Target, an HTH_3 family transcriptional regulator from Flavobacteriaceae (possibly a single domain): MGKFDKSSDVATDMIFKFIKDRMKEKQITQFELAEMIGINESTLIRNFKKETAMPLATYLKICGALELRPYLIPAEADKNYMQRMFFN

Starting nanobody (VHH): QVQLQESGGGLVQPGGSLRLSCAASGSISGMNILGWYRQDPGKGRELVALILKVGTTYYAGSVKGRFTISRDNAKNTVYLEMSSLKPEDTAVYYCNAIKRIGEHEREDFWGQGTQVTVSS

Co-folded model of the target and the binder:
Amino acid sequence: MGKFDKSSDVATDMIFKFIKDRMKEKQITQFELAEMIGINESTLIRNFKKETAMPLATYLKICGALELRPYLIPAEADKNYMQRMFFN
Amino acid sequence: QVQLQESGGGLVQPGGSLRLSCAASGSISGMNILGWYRQDPGKGRELVALILKVGTTYYAGSVKGRFTISRDNAKNTVYLEMSSLKPEDTAVYYCNAIKRIGEHEREDFWGQGTQVTVSS
């Protein structure tokens, strides 16, 4: 078992839950999202079920379609570092 | 069966504006997605804009802020207002309507396309 496998799996579930909550908020179905990002709905369904790994490009397109800006925050970040991130 | 007919294309100078119309032979109020795509010869169609059944709109990054999709359900018509046109917007523009008819089934309807040419 790889050192980060469990934390990766948990983080993926948290991201997918956030995405699905955002879809509900915007009233966008999986069918509509798939069309917006240019993939088959069946592919998106398998990615959300973690039956196939979601490509990073697909994740980023979903973020764009749902008006989400994904940030990477260093674990040692403080208040000043996070304020600088907003200028990206 | 719904038939779609585009109009409003033409030749325009850079910075100009055009309004495309897509008239449907039947009701569009039941369509899940209405949209505009564009295509250069020998290339695949690329998404330009979508309007969802609930009215939410989505734009390709290259046209966001310059193009506006809208619909008039009473007239069964979809519009694309194009402004600040650039030479790279030159393409055949296709109207598309999508209706979900089952869990794994959909119907796509396409127009014949209308040419937009942006040239100095």

The starting site centred on the target's helical residues Phe31, Glu32, Glu35 and Met36, with Glu41 and Ala65 nearby. All three CDRs of the nanobody and its framework Tyr37 made contact. Numbering is sequential along each chain, and all mutations are in the nanobody. Every structure and binding verdict here was computed, not measured.

## Variant 1

p.Leu52Asn replaced a CDR2 leucine lying against target Glu32, while p.Ile101Leu and p.Glu105Val changed CDR3 residues with no steady contact. Predicted binding was stronger than for the starting design, and this variant became the parent.

Asn52 hydrogen-bonded to the target's Glu32 and Gln27 backbone. Binder Val54 now met target Gln27, and binder Thr56 reached the target's Ile28 and Lys26 backbone. Positions 101 and 105 stayed out of contact, so an amide suiting this polar spot was the likeliest explanation, though it was not tested alone.

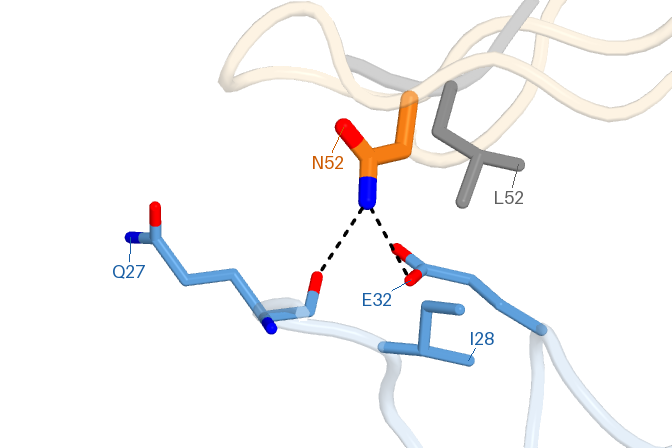
p.Leu52Asn by target Gln27, Ile28 and Glu32, with the old side chain gray, the new one orange and the target blue. Here and below, any dashes link polar atoms that lie close in one sampled model; the text counts only contacts that most of the models share.

## Variant 2

p.Ile33Leu altered a CDR1 residue resting on target Phe31, Glu32 and Glu35. The predicted consequence was strengthened binding, making this the new parent.

Leu33 kept the glutamate contacts but lost Phe31, so the contacts did not explain the gain.

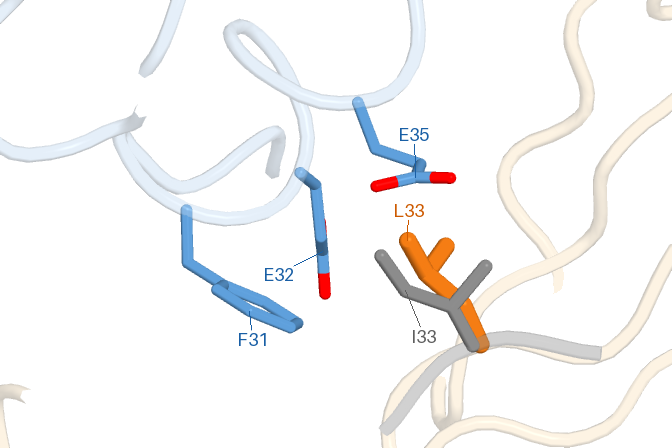
p.Ile33Leu with target Phe31, Glu32 and Glu35.

## Variant 3

p.Asn52Thr and p.Thr56His changed the residues bonded to the target's Lys26 and Gln27 backbone, and p.Ile98His one touching target Phe31 and Glu35. Computed binding was far weaker.

No reliable complex emerged. Disrupted CDR2 hydrogen bonds were a plausible cause.

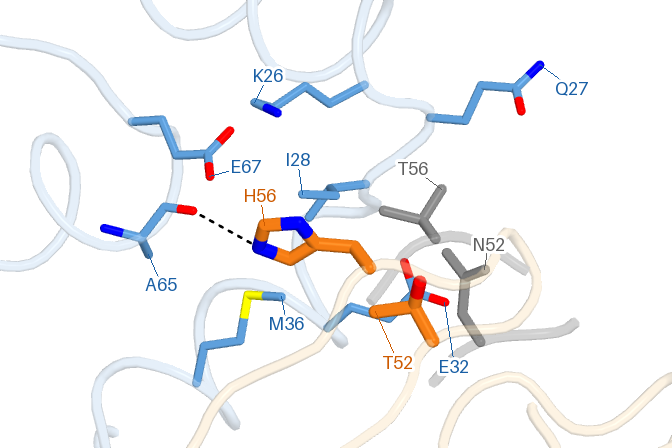
p.Thr56His and p.Asn52Thr near target Lys26, Gln27, Ile28 and Glu32.

## Variant 4

This variant combined p.Val54Pro (beside target Gln27), p.Tyr58Phe (against target Met36 and Ala65), p.Ile98Ser (against target Phe31 and Glu35) and p.Gly102Asn (no steady contact). Modelled binding strength rose above the parent's, and all four were carried forward.

Pro54 and Phe58 kept the same partners, while Ser98 only grazed target Phe31 and Asn102 target Glu41. Binder Leu33 regained target Phe31, and binder Arg100 and Glu103 settled against target Glu41 and Ile45, respectively. Proline may have stiffened CDR2, and phenylalanine may have suited its nonpolar patch, but no mutation could be credited individually.

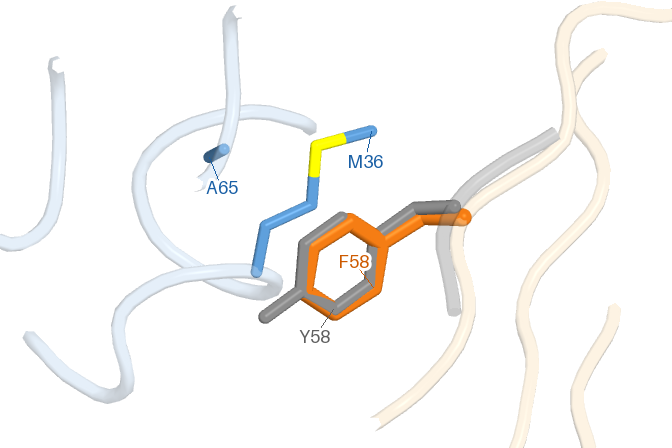
p.Tyr58Phe with target Met36 and Ala65.

## Variant 5

p.Leu33Ile reverted the residue lying on target Phe31, Glu32 and Glu35. p.Ser98His and p.His104Gly changed residues that brushed target Phe31 and Ser42, respectively. Binding was predicted to weaken.

Ile33 kept those partners, His98 met target Phe31 and hydrogen-bonded to Glu35, and Gly104 skimmed target Glu41. The added contacts left the decline unexplained, although it agreed with the earlier preference for Leu33.

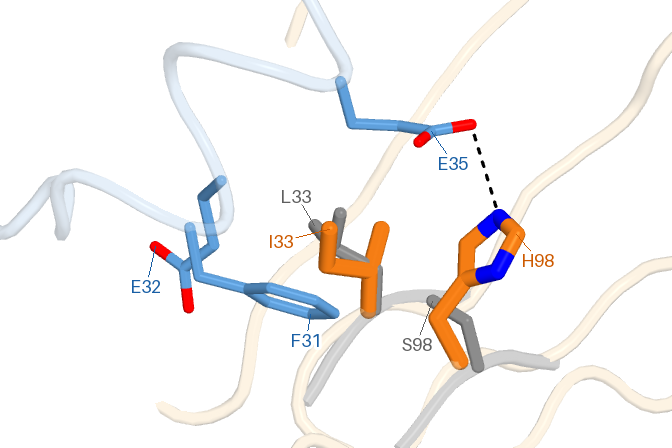
p.Leu33Ile and p.Ser98His with target Phe31, Glu32 and Glu35.

## Variant 6

p.Arg106Ser removed a CDR3 arginine that lay on target Phe31 and formed a salt bridge with Glu35. The calculation gave weaker binding.

Ser106 still touched Phe31, and binder Glu103 gained packing against target Ser42. However, Glu35 lost the salt bridge, its hydrogen bond from binder Tyr37 and its contact with binder Leu50. The arginine probably both neutralised and positioned this glutamate.

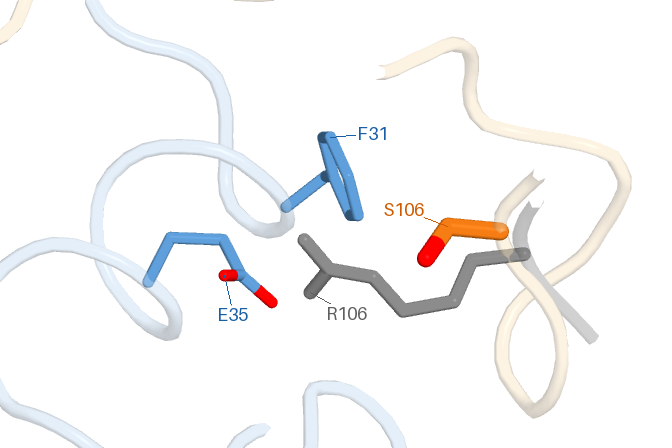
p.Arg106Ser with target Phe31 and Glu35.

## Variant 7

p.Leu50Val shortened a CDR2 side chain touching target Glu35 and Met36. Predicted binding was about level with the parent, which was retained.

Val50 reached only Met36, and binder Leu33 lost target Phe31. Binder Leu47 moved against Glu35, perhaps compensating.

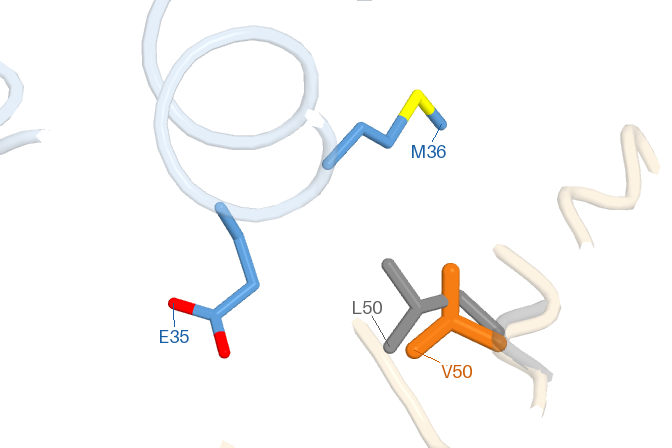
p.Leu50Val with target Glu35 and Met36.

## Variant 8

p.Asn52Tyr and p.Phe58Ile changed the contacts with target Gln27/Glu32 and Met36/Ala65, respectively. p.Ser98Glu and p.Arg106Ile altered residues at target Phe31, the latter also paired with Glu35. The predicted consequence was greatly weakened binding.

The complex could not be modelled with confidence. Adding an acid and removing a base near Glu35 was probably unfavourable, as was extra bulk at position 52.

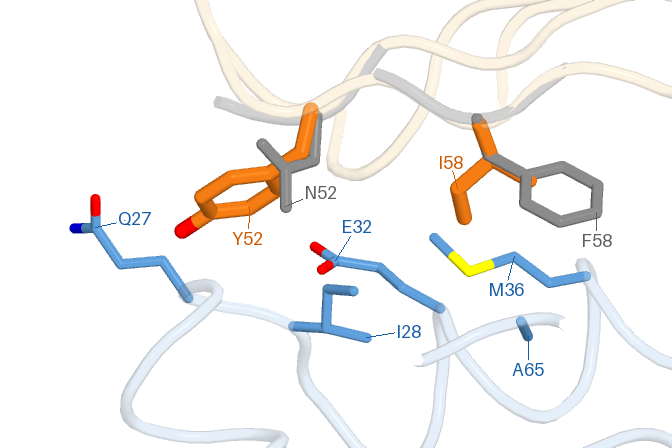
p.Asn52Tyr and p.Phe58Ile overlaid on the parent's pose, near target Gln27, Glu32, Met36 and Ala65.

## Variant 9

p.Asn52Arg alone replaced the amide bonded to the target's Glu32 and Gln27 backbone. Computed binding fell sharply.

No dependable pose was found. Although arginine could in principle pair with Glu32, this spot seemed to need asparagine's compact size and hydrogen-bond geometry, consistent with the threonine and tyrosine variants.

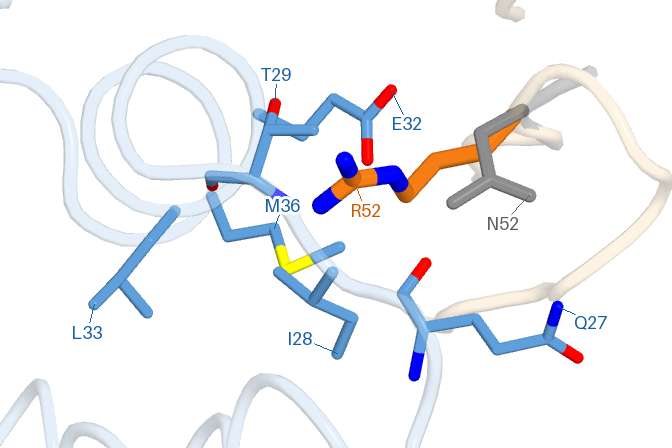
p.Asn52Arg overlaid on the parent's pose, near target Gln27, Ile28, Thr29 and Glu32.

## Variant 10

p.Asn52Arg, at target Gln27 and Glu32, was joined by p.Thr56Val (at target Lys26 and Ile28), p.Phe58Leu (at target Met36 and Ala65) and p.Lys99Tyr (grazing target Phe31). Modelled binding strength was far below the parent's.

The binder's placement was uncertain. Arg52 had been enough to cause this alone, so little could be learned about the others.

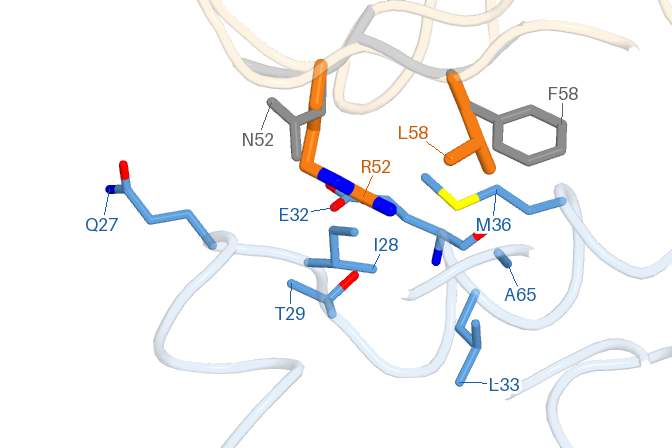
p.Asn52Arg and p.Phe58Leu overlaid on the parent's pose, near target Gln27, Glu32, Met36 and Ala65.

## Variant 11

p.Asn32Phe and p.Leu33Ile changed CDR1 residues on target Phe31. p.Arg100Tyr removed a salt bridge to target Glu41, and p.Glu103Thr altered a residue touching target Ile45 and bonded backbone to backbone with Ser42. Binding was predicted to be much poorer.

There was no trustworthy pose to inspect. The lost charge pair may have contributed.

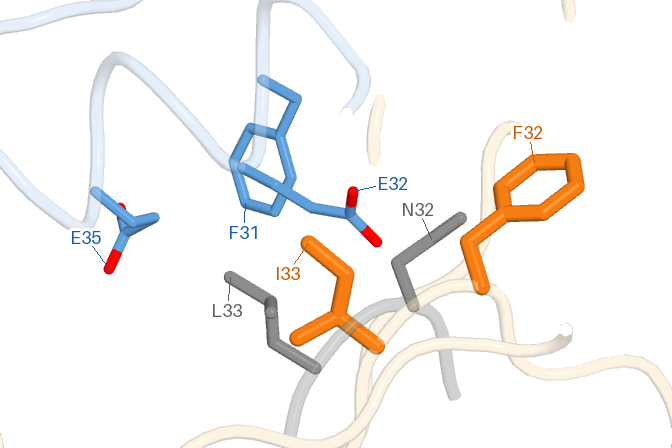
p.Leu33Ile and p.Asn32Phe with target Phe31, Glu32 and Glu35.

## Variant 12

p.Arg100Pro replaced the arginine that lay along target Phe31 and paired with Glu41. Weaker binding was computed.

Pro100 kept Phe31 but lost Glu41. This suggested that the salt bridge mattered, although proline might also have distorted CDR3.

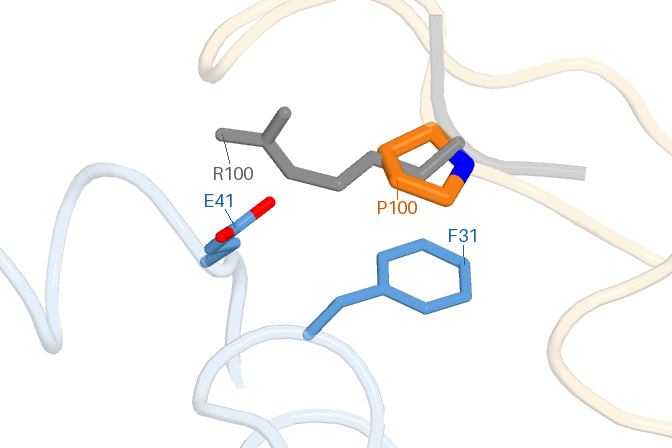
p.Arg100Pro with target Phe31 and Glu41.

## Variant 13

p.Thr56Ile and p.Phe58Arg changed the contacts with target Lys26/Ile28 and Met36/Ala65, while p.Arg100Lys and p.Arg106Phe replaced the partners of target Glu41 and Glu35. Predicted binding strength was far lower than the parent's.

No convincing complex formed. Lys100 preserved its charge, but losing Arg106 and the Thr56 hydroxyl, or placing a charge on a nonpolar patch, could each have hurt.

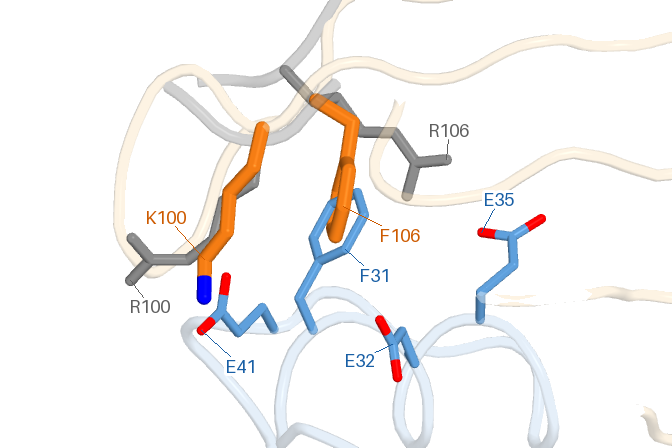
p.Arg106Phe and p.Arg100Lys overlaid on the parent's pose, near target Phe31, Glu35 and Glu41.

## Variant 14

p.Leu33Glu changed the residue on target Phe31, Glu32 and Glu35, alongside p.Lys99Met (brushing target Phe31) and p.Glu103Asp (at target Ser42 and Ile45). The expected consequence was severely weakened binding.

The pose was unresolved. Repulsion between Glu33 and the target's glutamates was a reasonable suspect.

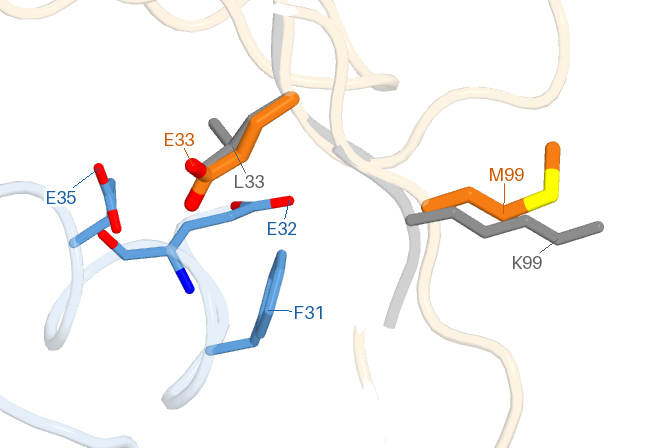
p.Leu33Glu and p.Lys99Met overlaid on the parent's pose, near target Phe31, Glu32 and Glu35.

## Variant 15

p.Leu50Glu replaced a contact with target Glu35 and Met36. p.Arg100Asn, p.Glu103Thr and p.His104Gly altered the CDR3 stretch facing target Phe31, Glu41, Ser42 and Ile45. Computed binding was much weaker.

No pose was well supported. An acid beside Glu35 and the loss of Glu41's partner probably both worked against it.

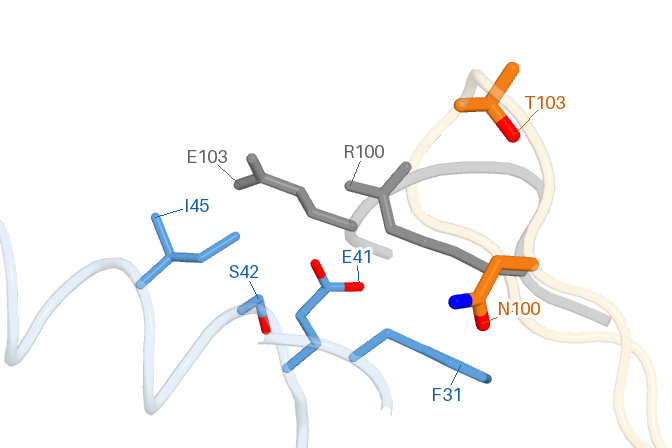
p.Arg100Asn and p.Glu103Thr overlaid on the parent's pose, near target Phe31, Glu41, Ser42 and Ile45.

## Variant 16

p.Asn32Ser, p.Pro54Gly and p.Arg106Thr changed residues touching target Phe31, Gln27 and Phe31/Glu35, respectively. Modelled binding strength dropped far below the parent's.

The binder had no well-defined placement. The decline exceeded that for p.Arg106Ser alone, so a more flexible CDR2 or the change at position 32 may have compounded the lost salt bridge.

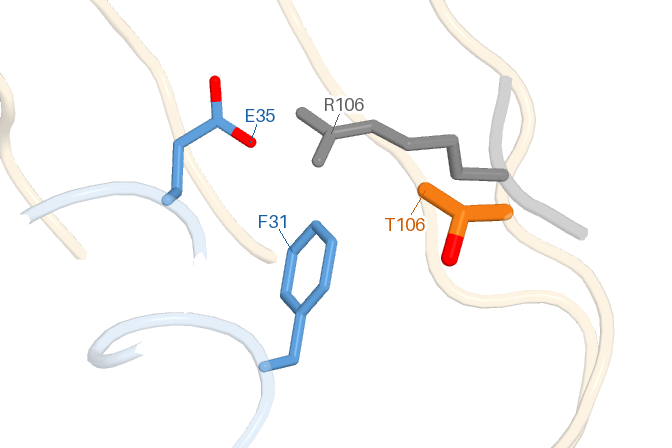
p.Arg106Thr with target Phe31 and Glu35.

## The resulting design

Variant 4, carrying the mutations of variants 1, 2 and 4, was best overall: QVQLQESGGGLVQPGGSLRLSCAASGSISGMNLLGWYRQDPGKGRELVALINKPGTTFYAGSVKGRFTISRDNAKNTVYLEMSSLKPEDTAVYYCNASKRLNEHVREDFWGQGTQVTVSS

Its predicted binding far exceeded the starting design's. The interface was confidently modelled and also included a salt bridge from framework Lys64 to target Glu67.

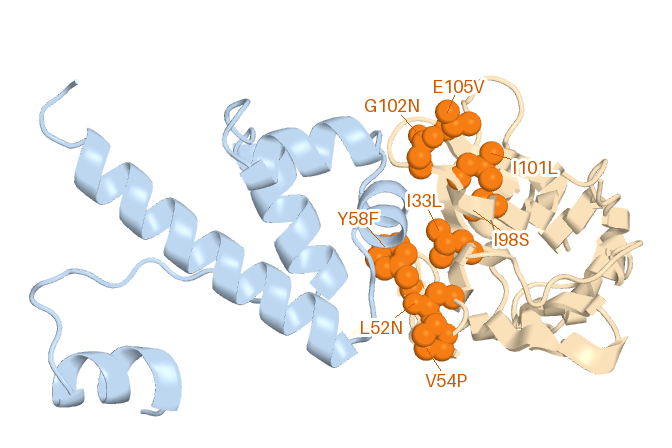
The final complex, with the target pale blue, the binder pale orange and side chains differing from the start as orange spheres.

The predictions favoured arginines at binder positions 100 and 106, flanking target Phe31 and pairing with Glu41 and Glu35, with binder Tyr37 also bonding to Glu35. They favoured a compact amide, Asn52, at the target's Glu32 and Gln27 backbone, and leucine over isoleucine at binder position 33. Position 50 accepted leucine or valine against target Met36. Pro54, Thr56, Phe58, Ser98 and Glu103 belonged to the best design but were never tested individually.

The clearest things to avoid were arginine at position 52 and loss of either CDR3 salt bridge. On weaker evidence from combined mutations, the predictions also disfavoured other replacements for Asn52, histidine at 98, and acids at 33, 50 or 98, near the target's own glutamates.